# Antibody variants against a cyanobacterial NIL domain-containing protein

The target, a NIL domain-containing protein from Cyanobacteriota: MTFNRYQPLNRIRLRLEIPASSYQDPILSRLVSDFKLVVNITAAQLHQTLESYCDVELQGTPQQINQGLSYLRSINVRLTGKPNAAEDDWY

The starting antibody Fv: VH: QVQLQESGPGLVKPSETLSLTCTVSGFSSSKKGVHWVRQAPGKGLEWLGVIHYTGIFNYNTPFTSRLTISVDTSKNQFSLKLSSVTAADTAVYYCARTRKDAFLHWGQGTLVTVSS VL: EIVLTQSPDFQSVTPKEKVTITCRASQSVRSDLHWYQQKPDQSPKLLIKHASTLHSGIPSRFSGSGSGTDFTLTINSLEAEDAATYYCQQSIIIERTFGQGTKLEIK

Here is the predicted structure of the unmutated complex.
Amino acid sequence: MTFNRYQPLNRIRLRLEIPASSYQDPILSRLVSDFKLVVNITAAQLHQTLESYCDVELQGTPQQINQGLSYLRSINVRLTGKPNAAEDDWY
Amino acid sequence: QVQLQESGPGLVKPSETLSLTCTVSGFSSSKKGVHWVRQAPGKGLEWLGVIHYTGIFNYNTPFTSRLTISVDTSKNQFSLKLSSVTAADTAVYYCARTRKDAFLHWGQGTLVTVSS
Amino acid sequence: EIVLTQSPDFQSVTPKEKVTITCRASQSVRSDLHWYQQKPDQSPKLLIKHASTLHSGIPSRFSGSGSGTDFTLTINSLEAEDAATYYCQQSIIIERTFGQGTKLEIK
């Protein structure tokens, strides 16, 4: 008999709206290194003087994703829940 | 067609935990989040939080220490617990779901009164 | 947190008049601003989504406008059944917020 212990991973699609007044912090790098998320960038529009956005897919356990989302809110990144999705709200 | 029904006790004593359940029926209930919104008597609407089917959640900042929202996917049930309640937590509690980003589907709401 | 401030808090109006309710956001919500009507002892009802899109089944006397931080709900010939409380709500971020509400009564 084989026991299969598999940690469930989730995939969440978000738009990160990054205020121009923030430093160019290594946000995506920290999501990977500090929160252990797999980050896939699906679109981005970068502006030197205005808001930027970055569409991402975050993969991790619900706990890892919840911690990453808390970090993003703490640095005033706006989170929207439906980048490039045809489906109605994830939220 | 999506339907939401709140249930739980109508009366809770101060300092205890308020506990509610939202049962969601309809075709897409297993793939979307449920929001909780409350309204104190004679007051406005207050968003409490959201939880997705996967257990990923977000709470309104003032409630972070007292609020727990959870999901039981086998029963299509979403639960809310609010600890250490006071009279200020007396309200009608709604569960709601979005369509095209707006709150299209609401439960009927359930009044919870916090009283000795 | 994005704060939505409605004006006025209360208005007593005569049928057939034009009513304007405003909602001001503390920071840009682009067009992710929705309007709801709530009658006593009822759940809120969606009127307008994304600032200006009338929801299916809502009378054409209702309209919405605005973007960014300043938004307006207009009732272009008030009917008696429009006596209710009206709320704006932003969805630009996951943490939704509502305006404090505007109560309309019929004179």

Binder residues carry H: (heavy) or L: (light), and target residues have no prefix. Numbering is sequential along each chain. Every structure and outcome here is predicted, with no input from binding measurements.

The site spans a helix (Pro62 to Arg73), strands including Asn10 and Leu79, and an acidic tail ending in Trp90 and Tyr91. Initially, H:Ile56 nestles among Asn10, Pro62, Ile65 and Trp90, while L:Ile94 pairs backbones with Leu79. Salt bridges join H:Lys32 to Asp88 and H:Asp101 to Lys82. Each design modifies the running best, beginning with this Fv.

## 1. H:V50I and H:N58E

Q: Is the H:V50I, H:N58E variant expected to keep, gain or lose binding?

A: Likely to keep it. H:Glu58 turns a hydrogen bond with Arg73 into a salt bridge, and H:Ile50 touches Trp90 where valine touches Tyr91. The pose shifts, bringing H:His52 and H:Ile56 against Tyr91. With no net advantage, neither change is retained.

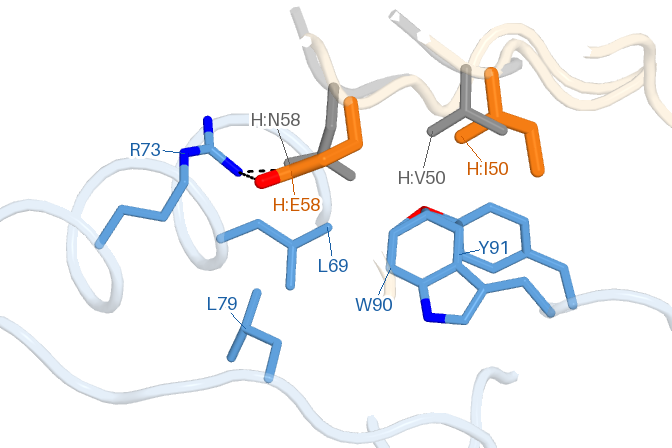
H:V50I and H:N58E, with old side chains gray, new ones orange, and target residues including Arg73, Trp90 and Tyr91 blue. Each close-up shows one of several predicted models, with close polar atoms joined by dashes; some don't hold up in repeat predictions, and the text doesn't count them.

## 2. H:I56F

Q: How does H:I56F rate for binding?

A: Very harmful, most likely. Isoleucine fits between the helix, Asn10 and Trp90, where a rigid ring may be too bulky. That remains an inference, since the variant cannot be placed reliably on the target.

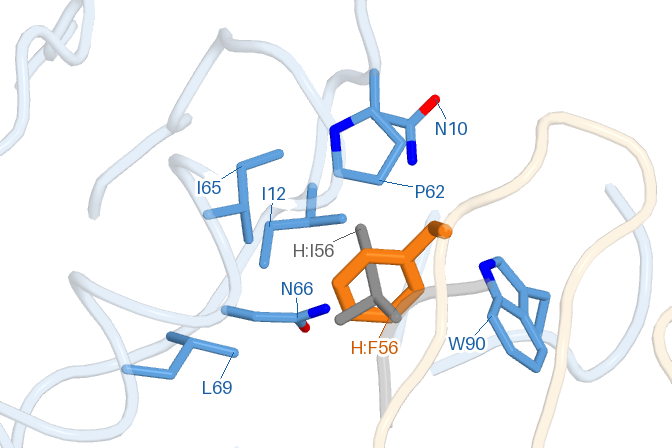
H:I56F with Asn10, Pro62, Ile65 and Trp90.

## 3. H:D101K

Q: Should H:D101K be considered a downgrade from the running best?

A: No, a predicted upgrade, and it carries forward. The Lys82 salt bridge goes, but H:Lys101 and H:Lys100 make backbone hydrogen bonds with Asp89, and L:Ile92 makes one with Thr80. A positive side chain plausibly suits the acidic tail better than a negative one.

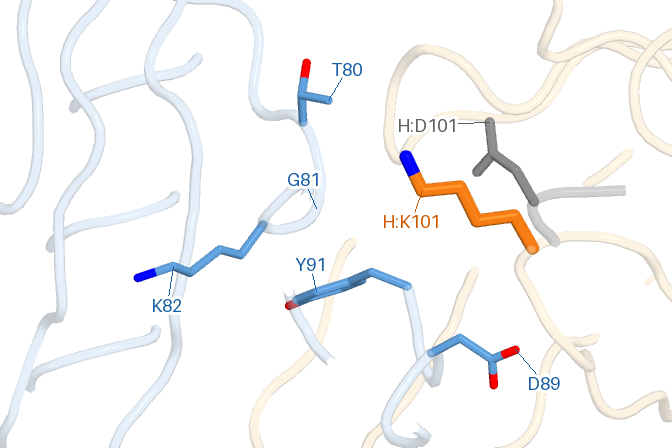
H:D101K with Lys82, Asp89 and Tyr91.

## 4. L:I92Y

Q: L:I92Y: keep or toss, binding-wise?

A: Keep; predicted binding improves. Tyrosine preserves the backbone bond with Thr80 and reaches Glu17, resting against it and adding a hydrogen bond that isoleucine's side chain cannot make. H:Lys101 also settles against Tyr91. These gains apparently outweigh the hydrogen bonds lost between H:Asn58 and Tyr91 and between H:Lys100 and Asp89.

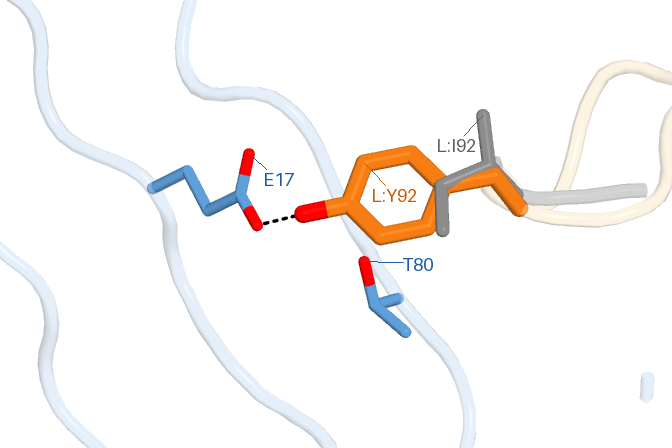
L:I92Y with Glu17 and Thr80.

## 5. H:R99H

Q: Should we expect H:R99H to keep, gain or lose binding?

A: Likely to lose binding, so arginine stays. Both residues only graze Glu87, and the contacts do not explain the decline.

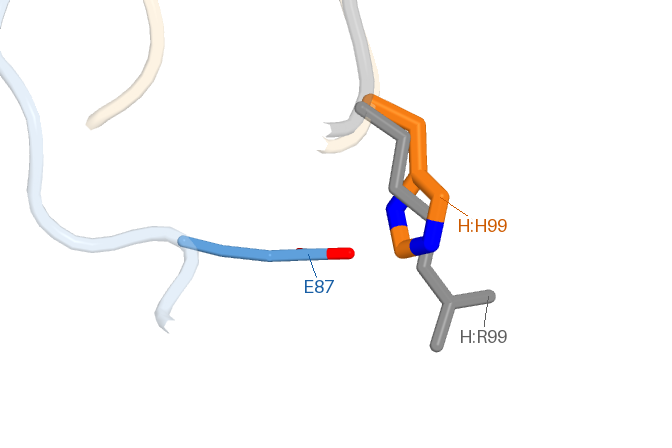
H:R99H with Glu87.

## 6. H:T98I and H:K101I

Q: How do H:T98I and H:K101I rate together?

A: Strongly harmful, most likely. H:Ile98 still touches Asp89 but loses threonine's hydrogen bond, while H:Ile101 gives up Tyr91 and finds no lasting partner. New bonds from H:Thr61 and L:Glu95 to Arg73 do not compensate. Hydrocarbon may suit the acidic tail poorly, though neither change can be blamed alone.

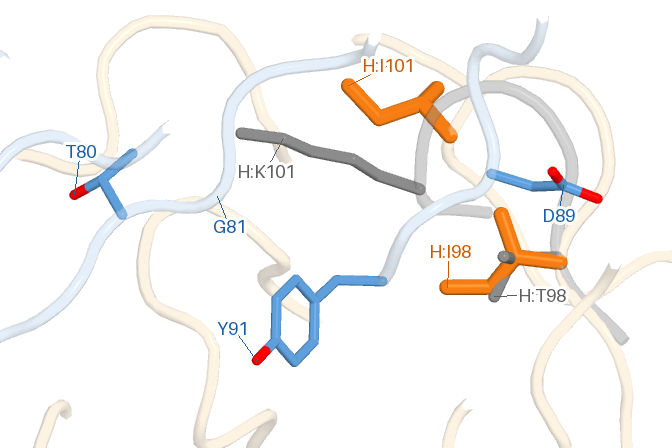
H:T98I and H:K101I with Asp89 and Tyr91.

## 7. H:R99Q

Q: Is H:R99Q a downgrade from the running best?

A: No, essentially a lateral move in the prediction, and it is not adopted. Glutamine drops the faint Glu87 contact at no evident cost, so lost charge alone is unlikely to explain the histidine result.

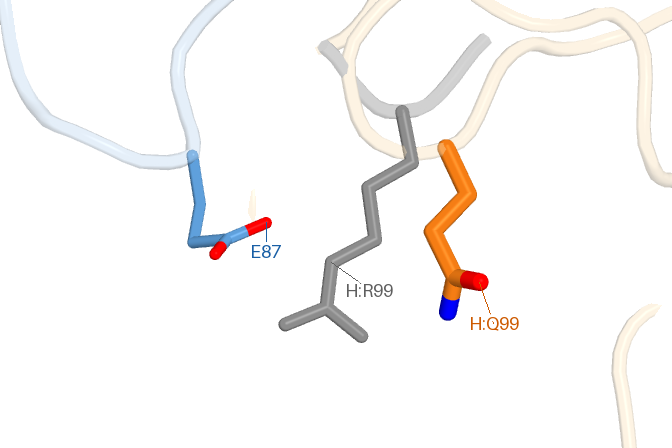
H:R99Q with Glu87.

## 8. H:T54V

Q: H:T54V: keep or toss?

A: Toss; predicted binding worsens. Valine, with a methyl in place of threonine's hydroxyl, retains Asn10 and adds Pro62, while L:Ile93 meets Thr80. However, H:Thr98 loses its Asp89 hydrogen bond and L:Ile94 leaves Trp90, suggesting that the local gain disturbs the wider fit.

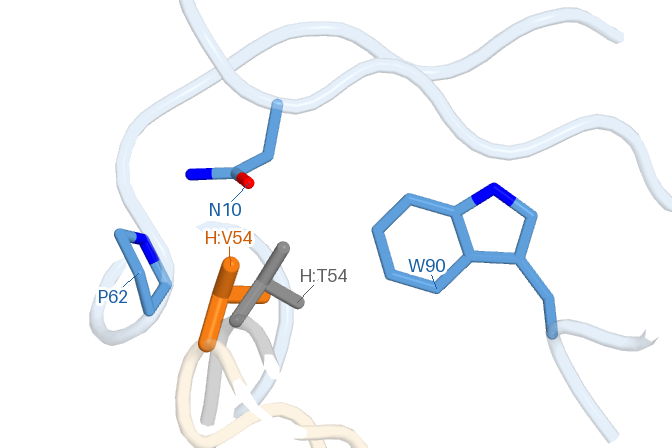
H:T54V with Asn10, Pro62 and Trp90.

## 9. H:I56E

Q: Is H:I56E expected to keep, gain or lose binding?

A: Likely to lose a great deal. Glutamate leaves isoleucine's largely nonpolar niche, probably because burying a charge is costly, to touch Arg11 and form a salt bridge with Arg13. In the shifted pose, H:Gly55 and H:Phe57 lose their backbone bonds with Asn66, and H:Phe57 moves to Asn10.

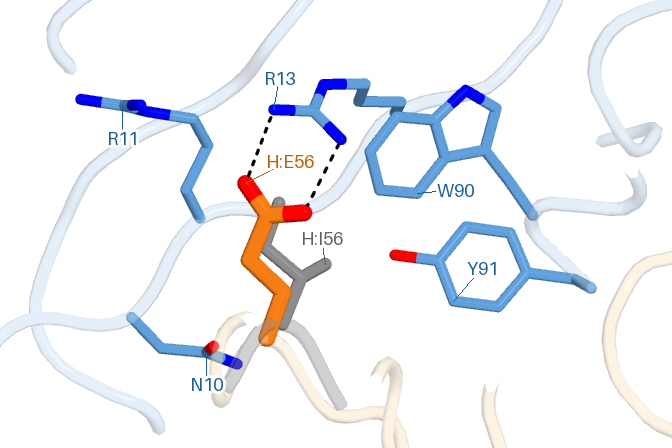
H:I56E with Asn10, Arg11 and Arg13, the old binder overlaid on the new pose.

## 10. H:K32F and L:I93L

Q: How does the pair H:K32F and L:I93L rate for binding?

A: Beneficial, most likely, and both carry forward. H:Phe32 brushes Asp88 where lysine brushes Glu87 and Asp89, and L:Leu93 lies against Arg78 just as isoleucine does. These contacts reveal neither the reason for the gain nor which change supplies it.

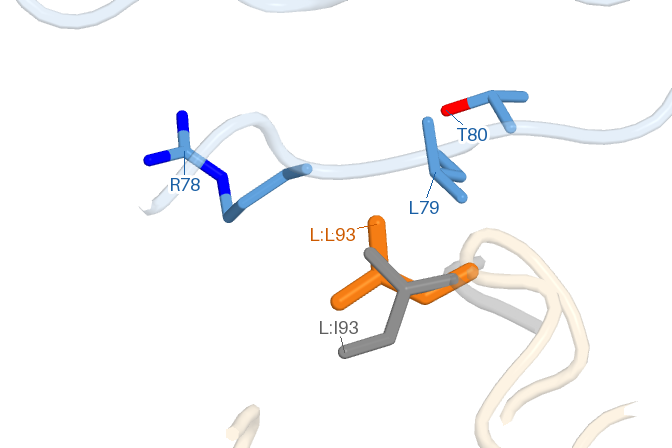
L:I93L with Arg78, Leu79 and Thr80.

## 11. H:H52P and L:I94L

Q: Should H:H52P with L:I94L be considered a downgrade?

A: Yes, a large predicted downgrade. H:Pro52 retains Trp90 and adds Tyr91, and H:Gly33 pairs backbones with Asp89. L:Leu94 holds Leu79 and Tyr91 but loses Gly81 and Trp90. Leucine's different branching may fit poorly, or proline may strain CDR-H2; this design cannot separate the two.

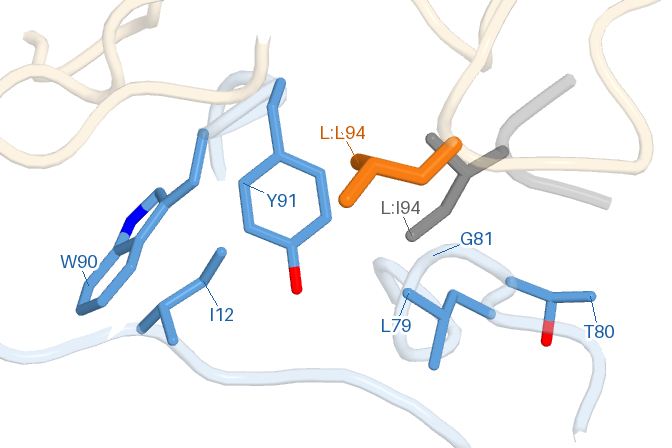
L:I94L with Leu79, Gly81, Trp90 and Tyr91.

## 12. L:I94W

Q: L:I94W: keep or toss, for binding?

A: Toss; modelled binding worsens. Tryptophan preserves the Leu79 backbone bond and reaches Leu69, but abandons Gly81, Trp90 and Tyr91. H:Thr98 and H:Lys101 also lose their bonds with Asp89, and L:Arg96 its packing against Tyr91. The large ring seems to loosen the hold on the tail.

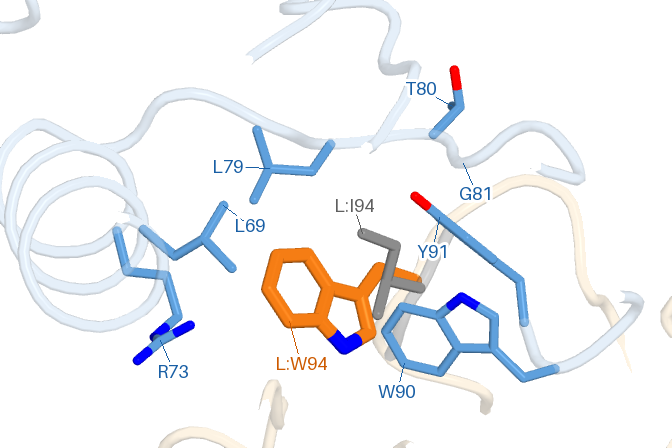
L:I94W with Leu69, Leu79, Trp90 and Tyr91.

## 13. H:K101N

Q: Would H:K101N be expected to keep, gain or lose binding?

A: Likely to lose binding. Lysine lies against Pro83 and Tyr91 and has a backbone bond with Asp89, whereas asparagine only skims Asp89 and Tyr91. H:Arg99 gains a salt bridge to Asp89, but H:Thr98 loses its bond there and L:Ile94 leaves Trp90. Lysine's length may matter alongside its charge.

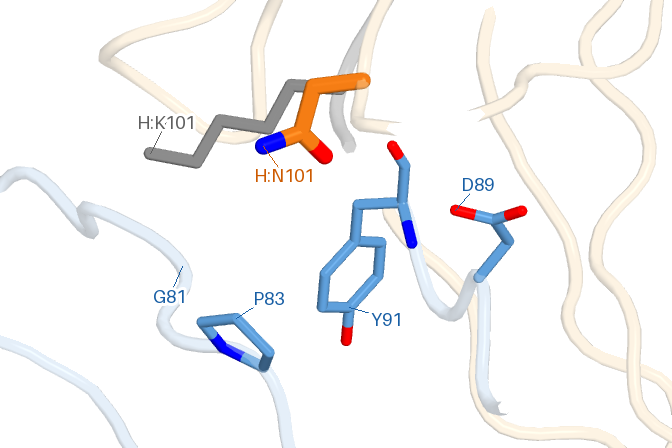
H:K101N with Pro83, Asp89 and Tyr91.

## 14. H:F57I

Q: How does H:F57I rate for binding?

A: Neutral, most likely, so phenylalanine stays. Packing against Asn66 disappears, as does the contact between H:Ile56 and Asn10. The backbone hydrogen bond with Asn66 survives, suggesting that it matters more than the ring.

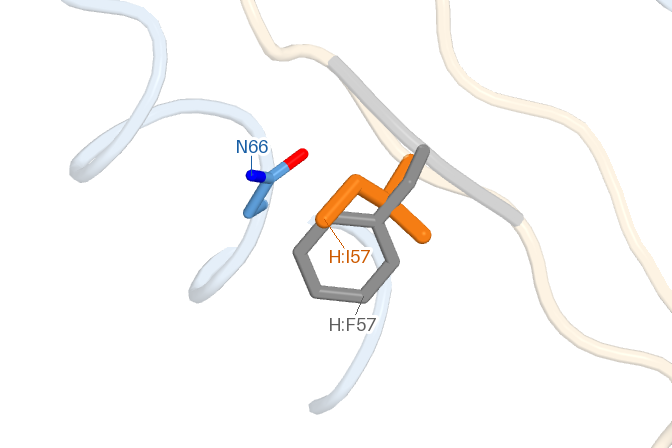
H:F57I with Asn66.

## 15. H:I56H

Q: Does H:I56H count as a downgrade from the running best?

A: Yes, a severe one by prediction. Histidine trades isoleucine's partners for Arg11, Ile12, Arg13 and Glu57. The pose shifts and the backbone bonds with Asn66 break, and a new salt bridge from L:Arg30 to Glu17 brings no rescue. The niche appears to require a compact aliphatic residue.

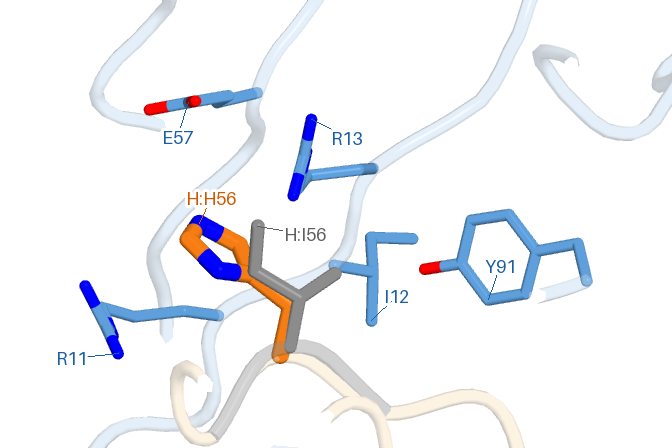
H:I56H with Arg11, Ile12, Arg13 and Glu57, the old binder overlaid on the new pose.

## 16. H:F32M

Q: H:F32M: keep or toss?

A: Either; computed binding is about the same, and the running best stands. Both residues make only glancing contact with Asp88, although H:Ile56 slips off Asn10 in this variant. An aromatic ring seems unnecessary here.

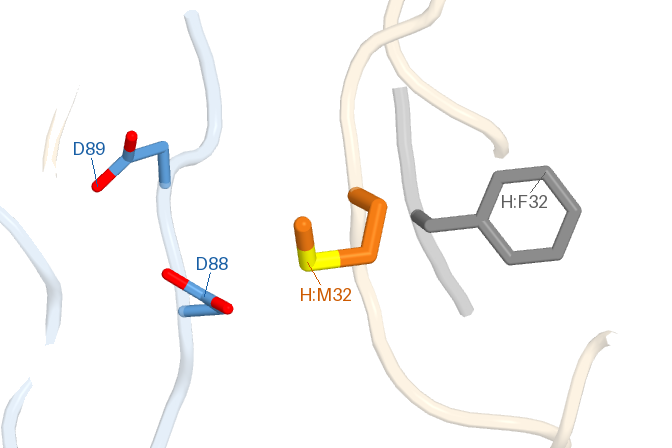
H:F32M with Asp88 and Asp89.

## The resulting antibody

Design 10 is the overall best. It carries H:K32F, H:D101K, L:I92Y and L:I93L, and is predicted to bind far better than the start, with a confidently modelled interface.

Its sequence: VH: QVQLQESGPGLVKPSETLSLTCTVSGFSSSKFGVHWVRQAPGKGLEWLGVIHYTGIFNYNTPFTSRLTISVDTSKNQFSLKLSSVTAADTAVYYCARTRKKAFLHWGQGTLVTVSS VL: EIVLTQSPDFQSVTPKEKVTITCRASQSVRSDLHWYQQKPDQSPKLLIKHASTLHSGIPSRFSGSGSGTDFTLTINSLEAEDAATYYCQQSYLIERTFGQGTKLEIK

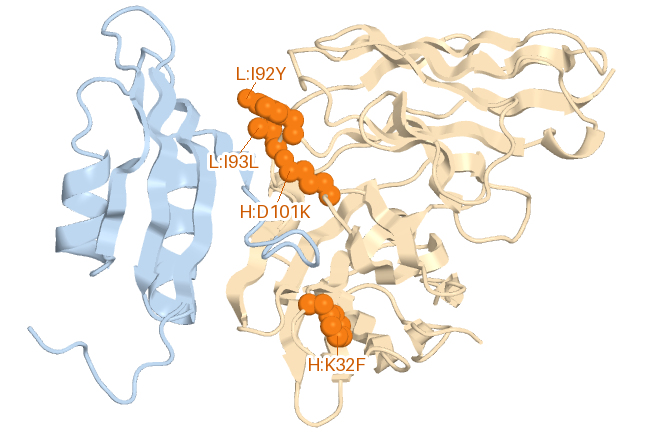
The final complex, with the target pale blue, the binder pale orange and side chains that differ from the start as orange spheres.

## What this target wants

The predictions favor isoleucine at two anchors: H:Ile56 between the helix and Trp90, and L:Ile94 against Leu79 and the terminal aromatics. Backbone hydrogen bonds with Asn66 and Leu79 accompany them.

Along the acidic tail, they favor long, positive H:Lys101, with H:Thr98 hydrogen-bonding to Asp89. On the strands, they favor L:Tyr92, which reaches Glu17, and H:Thr54 over valine beside Asn10. H:Phe32 and L:Leu93 are supported only as a pair. There is some latitude, since H:F32M, H:F57I and H:R99Q appear neutral.

The predictions argue against aromatic or acidic replacements for H:Ile56, tryptophan for L:Ile94, shorter residues for H:Lys101, histidine for H:Arg99, and H:H52P combined with L:I94L. In these models, a new salt bridge does not repay a displaced anchor or a looser hold on the tail.